# Substitutions in a nanobody designed against a JetD domain protein

The target was the Wadjet protein JetD C-terminal domain-containing protein from Corynebacterium.

Target sequence: MPPSHRWLASKVVLYWEDLDSYGLYILDTVRKYLPHTRSVLMDIDTARDHDALAVEEPNPSRFTPARLTSGEADALDYLRSHSAGGCLRIEQERIVFDYAVERLRGV

Starting nanobody (the binder, numbered sequentially): QVQLVESGGGLVQPGGRLRLSCAASGFTFRQSFMQWYRQSPGTERELVAAIVVILGLPDYGDSVKGRFTISRDNAKTTVYLEMNSLKPEDTATYYCSAVYRSNPYWGRGTQVTVSS

Folding the sequences together gives this model.
Amino acid sequence: MPPSHRWLASKVVLYWEDLDSYGLYILDTVRKYLPHTRSVLMDIDTARDHDALAVEEPNPSRFTPARLTSGEADALDYLRSHSAGGCLRIEQERIVFDYAVERLRGV
Amino acid sequence: QVQLVESGGGLVQPGGRLRLSCAASGFTFRQSFMQWYRQSPGTERELVAAIVVILGLPDYGDSVKGRFTISRDNAKTTVYLEMNSLKPEDTATYYCSAVYRSNPYWGRGTQVTVSS
Repeated sequence: MPPSHRWLASKVVLYWEDLDSYGLYILDTVRKYLPHTRSVLMDIDTARDHDALAVEEPNPSRFTPARLTSGEADALDYLRSHSAGGCLRIEQERIVFDYAVERLRGV
Repeated sequence: QVQLVESGGGLVQPGGRLRLSCAASGFTFRQSFMQWYRQSPGTERELVAAIVVILGLPDYGDSVKGRFTISRDNAKTTVYLEMNSLKPEDTATYYCSAVYRSNPYWGRGTQVTVSS
């Protein structure tokens, strides 16, 4: 797998994790090798629409993003700026099903 | 319970090499993001390396790129850190970390000392 990641670089990969610093760090890392990876519900619109569900992320990552979309990077900035020195988390399982279906239909 | 047990630290001369191991248990290893951090007295923890376990995809801190290699063994649920061309600045306690279901877990650490 490692030296032959080129064959995966031509495929679209969907990625959906909790919206928090580690979820975005993993996405950033995956995109280094799989640049066509697309996140699901990990952008600034999702973060703002679910602000009431946000909790503090325990021991968040301080990584500096390099391979996030502008919407994903803005989400990270939003989550960090609304936490006292840490980062907020929005758990994917708490996102209302109808919201998720509408967003996936535009993928 | 999640357990992370680091080993392989020790005293080594500048330019030397070491291999750290982190034996993991108590969670689904393949579904984790495994990391190595290090910390010297009076400093904050610094990310050294990370690996997306299911895909085997690594990431490295700038200070160790080209010198350190992270890898994993799924059968042994173990992550390794191969450290080459060691410098006195690499002296630190090295901690294994697992991120699983969005929660980080930490080992107790292993000491690496690079000194003549």

All structures and outcomes below were computed, and none was measured experimentally.

## L55T

The binder with L55T was expected to bind the target less avidly than the starting design, which served as the reference. The substitution replaced a CDR2 leucine with a smaller, polar threonine. Neither sequence could be placed reliably on the target, so no contact could account for the difference.

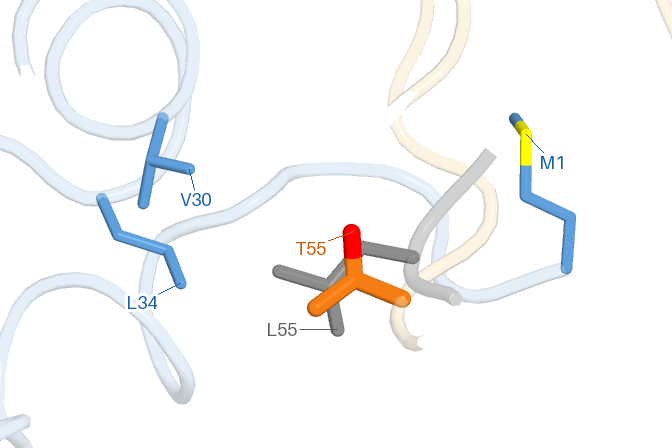
Binder substitution L55T with target M1, V30 and L34; close-ups show the old side chain in gray, the new one in orange and target residues in blue. In every panel, a dashed line is a polar contact in that particular model; the description keeps to bonds found in a majority of the models.

## V52F and V99T

In simulations, the mutant combining V52F and V99T was predicted to bind less favorably than the reference. It carried an aromatic ring in CDR2 and a hydroxyl in place of a methyl group in CDR3. Its binding mode remained uncertain, and the effects of the substitutions could not be separated.

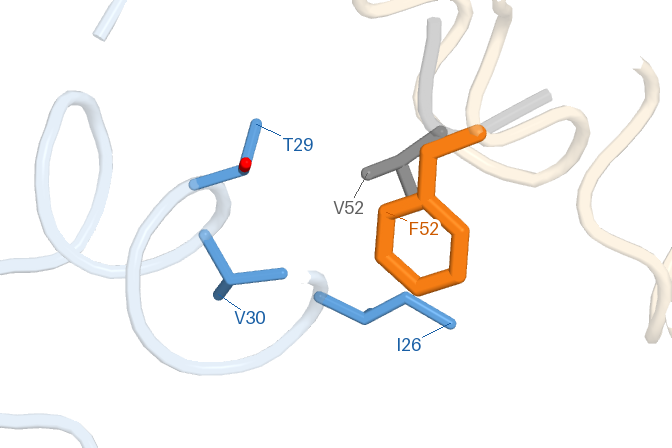
Binder substitution V52F with target I26, T29 and V30.

## L57N

Following L57N, the modelled complex showed impaired binding. A hydrophobic CDR2 side chain had become a polar amide of similar size. A preference for nonpolar character here was plausible, although no dependable structure supported it.

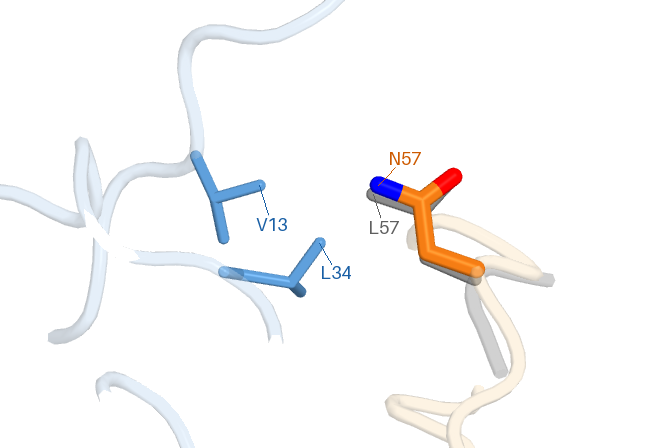
Binder substitution L57N with target V13 and L34, with the old binder superposed on the new pose.

## D59Q and V99H

The pair D59Q and V99H was flagged for a possible loss of predicted affinity. The first removed a negative charge from CDR2, and the second put a polar ring into CDR3. With the interface still undefined, neither could be singled out.

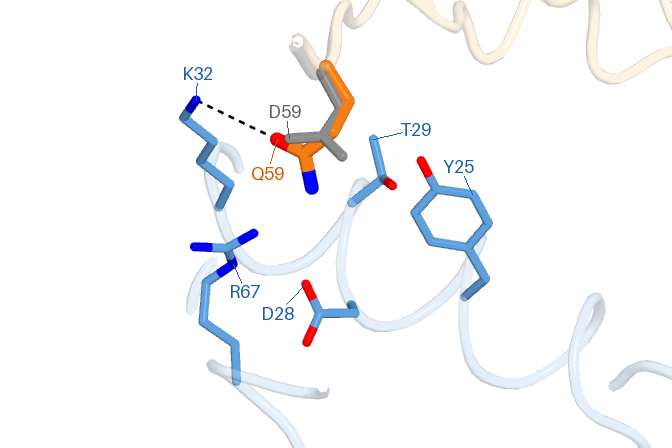
Binder substitution D59Q with target Y25, D28, T29, K32 and R67.

## S102I

The S102I mutant was predicted to bind less avidly than the reference. Isoleucine replaced a small CDR3 hydroxyl side chain with a branched hydrocarbon. The models were too uncertain to show why this was unfavorable.

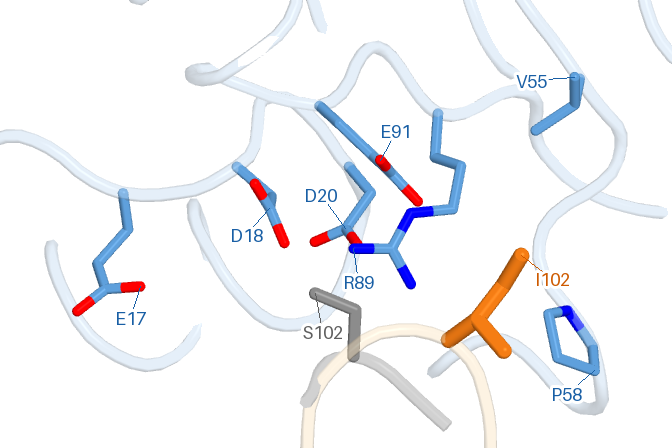
Binder substitution S102I with target E17, D18, D20, V55, P58, R89 and E91.

## V99F

With V99F alone, computed binding was less favorable than that of the reference. Enlarging this CDR3 residue to an aromatic did not settle the binder's orientation, leaving no structural explanation. The starting design remained the reference.

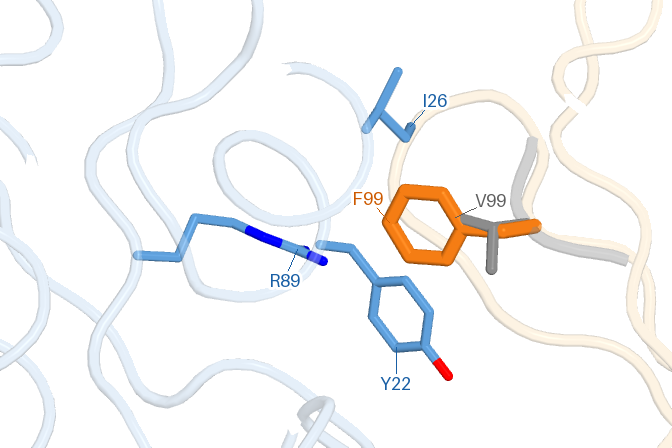
Binder substitution V99F with target Y22, I26 and R89.

## L57F

Following L57F, the complex showed improved binding in the prediction, and the mutant became the reference. Whereas the leucine design had lacked a reliable binding mode, F57 in CDR2 rested against target Y33 and L34. A broad nonpolar ring probably suited this aromatic and aliphatic patch, consistent with the poorer result for asparagine at the same position.

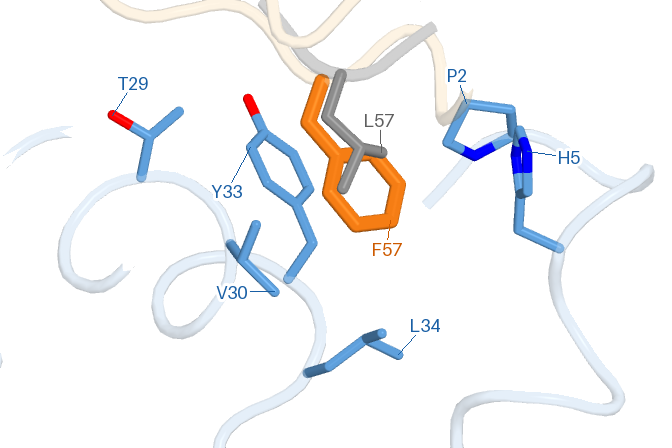
Binder substitution L57F with target P2, H5, T29, V30, Y33 and L34.

## V52Y and S102R

Together, V52Y and S102R gave a possible gain in predicted affinity, and both were carried forward with L57F. In CDR2, V52 had touched target T29 and V30, whereas Y52 lay against I26 and V30. Binder L55 lost its contact with target V30.

In CDR3, S102 had hydrogen-bonded to target D18. R102 instead formed salt bridges with target D18 and E93 and packed against D18, R89 and E91, retaining the backbone hydrogen bond to R89. Its positive charge suited the acidic residues but also lay near that of R89. Either the new hydrophobic packing or the charge pairing could have produced the gain.

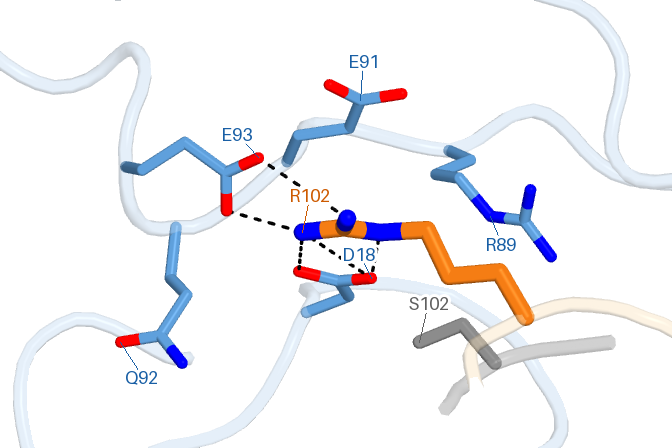
Binder substitution S102R with target D18, R89, E91, Q92 and E93.

## R102L

The binder with R102L was expected to bind less avidly than the reference, and the arginine was retained. L102 kept the backbone hydrogen bond to target R89 but lost the salt bridges, lying instead against target D18, Y22 and G23. Elsewhere, binder F33 gained contact with target T29, and binder N103 hydrogen-bonded to target R89. The cost may have come from placing a branched hydrocarbon against the D18 carboxylate, which would also fit the earlier isoleucine result.

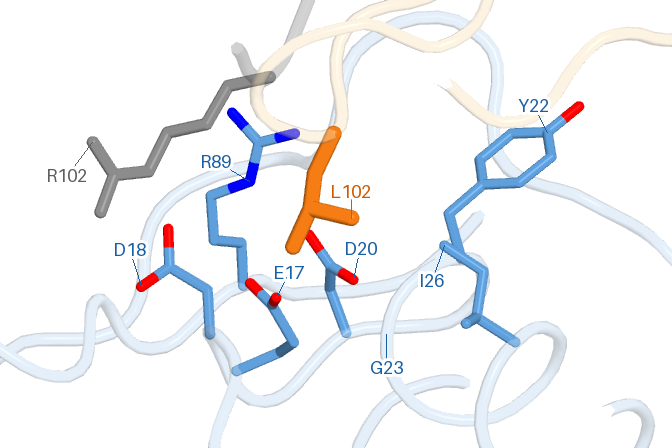
Binder substitution R102L with target E17, D18, D20, Y22, G23, I26 and R89.

## D59N and V99I

In simulations, the mutant with D59N and V99I was predicted to bind far less favorably than the reference. Binder D59 had packed against and hydrogen-bonded to target Y25. N59 touched both Y25 and T29, but its hydrogen bond moved to T29. Binder I99 contacted target Y22 as the valine had, and binder R102 was no longer close to the like charge of target R89.

A neutral amide may have been a poorer partner for the tyrosine than the carboxylate, or the larger isoleucine may have fitted less well. The paired substitutions did not distinguish these possibilities.

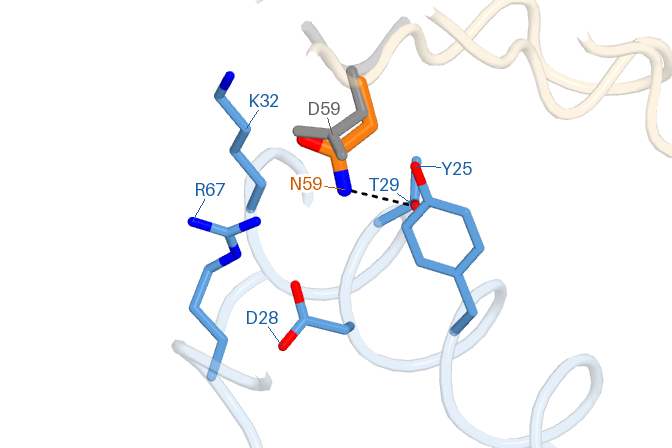
Binder substitution D59N with target Y25, D28, T29, K32 and R67.

## F33I

Following F33I, modelled binding was severely impaired. In the reference, this CDR1 phenylalanine lay across the helical target residues Y22, Y25 and I26, whereas the mutant could not be positioned with confidence. Isoleucine preserved hydrophobicity, suggesting that the size and flat shape of the ring mattered.

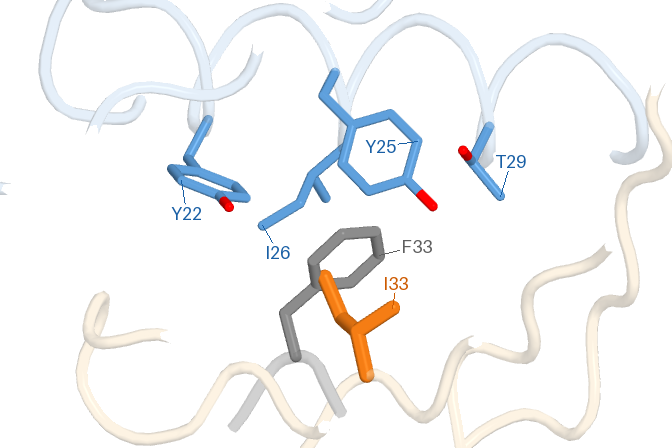
Binder substitution F33I with target Y22, Y25, I26 and T29.

## R102P

R102P appeared to leave predicted affinity about the same, and the reference was kept. Proline lost the arginine's packing and salt bridges but preserved the backbone hydrogen bond to target R89. Neighboring binder R101 formed a salt bridge with target D18, and binder N103 met target P58, which may have compensated. Loss of the arginine's charge was therefore unlikely to explain the leucine result by itself.

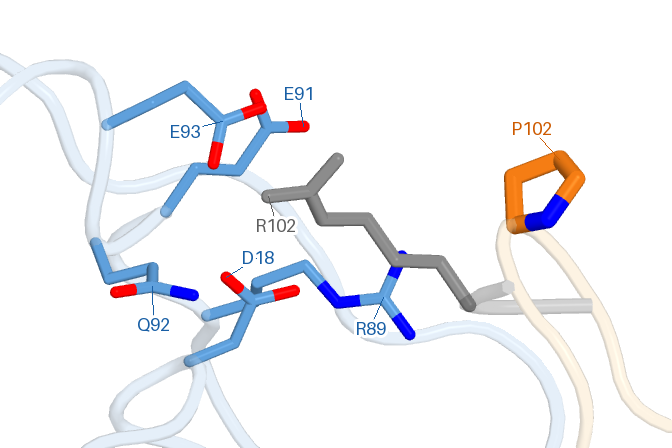
Binder substitution R102P with target D18, R89, E91, Q92 and E93.

## F33V

The F33V mutant was predicted to bind far less avidly than the reference. As with isoleucine, no reliable binding mode remained. Both branched aliphatic residues were probably too small to cover target Y22, Y25 and I26 as the phenylalanine had.

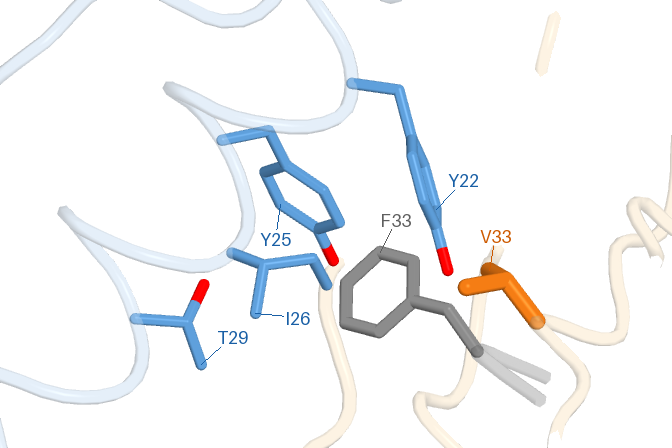
Binder substitution F33V with target Y22, Y25, I26 and T29.

## Q35Y

With Q35Y, computed binding was much less favorable than that of the reference. Q35 in CDR1 had both hydrogen-bonded to and packed against target Y22, and the mutant had no well-defined placement. Although tyrosine can also form hydrogen bonds, its rigid ring may have been too bulky for a space that accommodated a flexible amide.

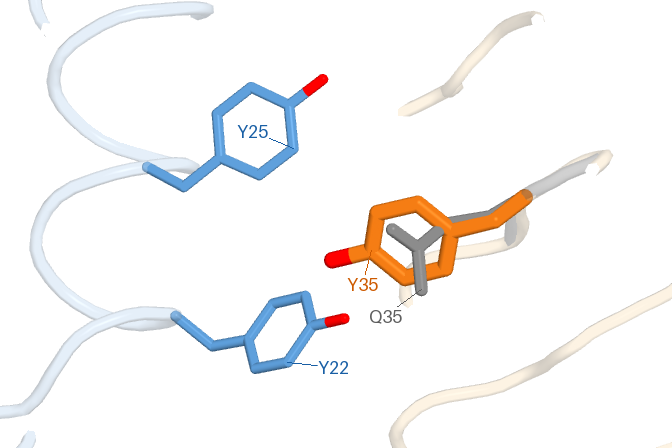
Binder substitution Q35Y with target Y22 and Y25, with the mutant superposed on the earlier design's pose.

## R102G

Following R102G, the modelled complex showed essentially unchanged binding, and the reference stayed in place. Glycine kept only the backbone hydrogen bond to target R89, and no compensating contacts appeared. The arginine side chain thus seemed to contribute little overall, perhaps because desolvation and repulsion from R89 offset its salt bridges. This hinted that V52Y had supplied the earlier joint gain, although it was never tested alone.

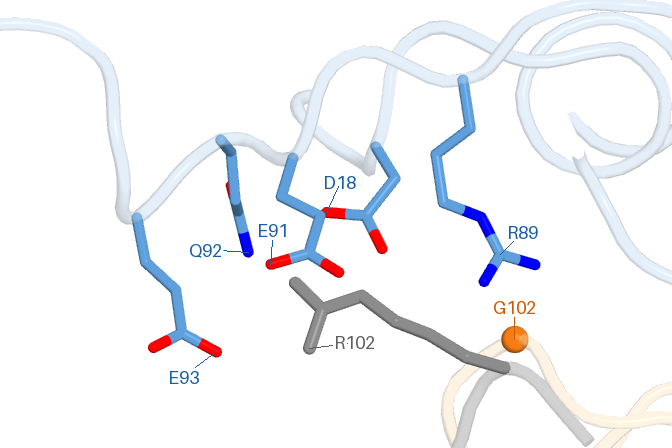
Binder substitution R102G with target D18, R89, E91, Q92 and E93.

## P104L

P104L was flagged for a large gain in predicted affinity, and the mutant became the reference. P104 in CDR3 had touched target P58 and N59, whereas L104 touched only N59. Binder R102 gained a salt bridge with target E91. These modest changes did not readily explain the size of the effect. Removing the proline's backbone constraint may have let CDR3 settle more favorably.

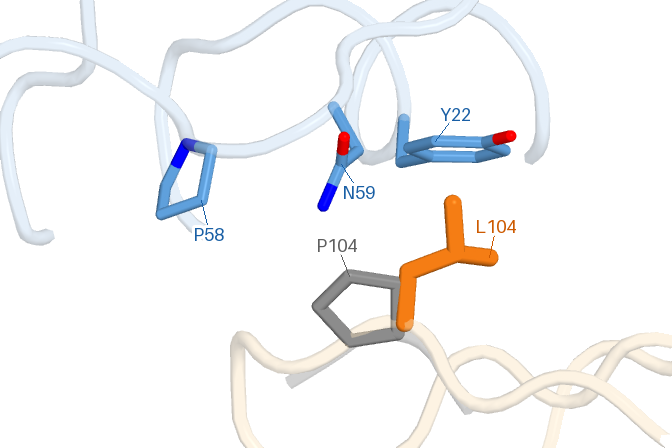
Binder substitution P104L with target Y22, P58 and N59.

## Final design and interface preferences

The best design carried V52Y, L57F, S102R and P104L. It was predicted to bind far better than the starting nanobody, with a confidently modelled interface.

Final sequence: QVQLVESGGGLVQPGGRLRLSCAASGFTFRQSFMQWYRQSPGTERELVAAIYVILGFPDYGDSVKGRFTISRDNAKTTVYLEMNSLKPEDTATYYCSAVYRRNLYWGRGTQVTVSS

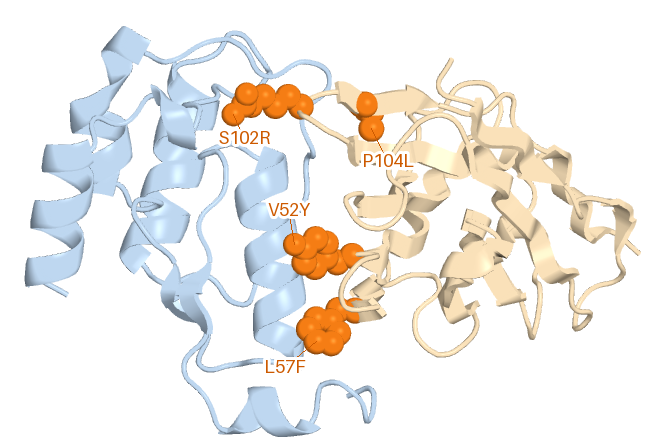
The whole final complex, with the target in pale blue, the binder in pale orange and side chains that differ from the start as orange spheres.

The predictions favored aromatic coverage of the target's helical surface from Y22 to Y33. Binder F33 spanned target Y22, Y25 and I26, and smaller aliphatic replacements were very costly. Binder F57, preferred over leucine and asparagine, covered target M1, P2, V30, Y33 and L34, while binder Y52 met target I26 and V30.

Around these rings, the models favored retaining binder Q35, hydrogen-bonded to target Y22, and the small hydrophobic V99 beside it. They also supported keeping binder D59, which in the final complex hydrogen-bonded to target Y25 and formed a salt bridge with R67, although it was never varied alone. Among untested binder positions, L47 and A50 packed against target Y25, P58 made a backbone hydrogen bond to target Y33, and framework E44 paired with target R62.

In CDR3, the predictions favored leucine over proline at 104, beside target N59. Position 102 kept its backbone hydrogen bond to target R89 with arginine, proline or glycine, and these performed similarly despite the arginine's salt bridges. The main changes disfavored were loss of the ring at binder position 33, a bulky aromatic at 35 or 99, a polar amide at 57 and a branched hydrophobic residue at 102.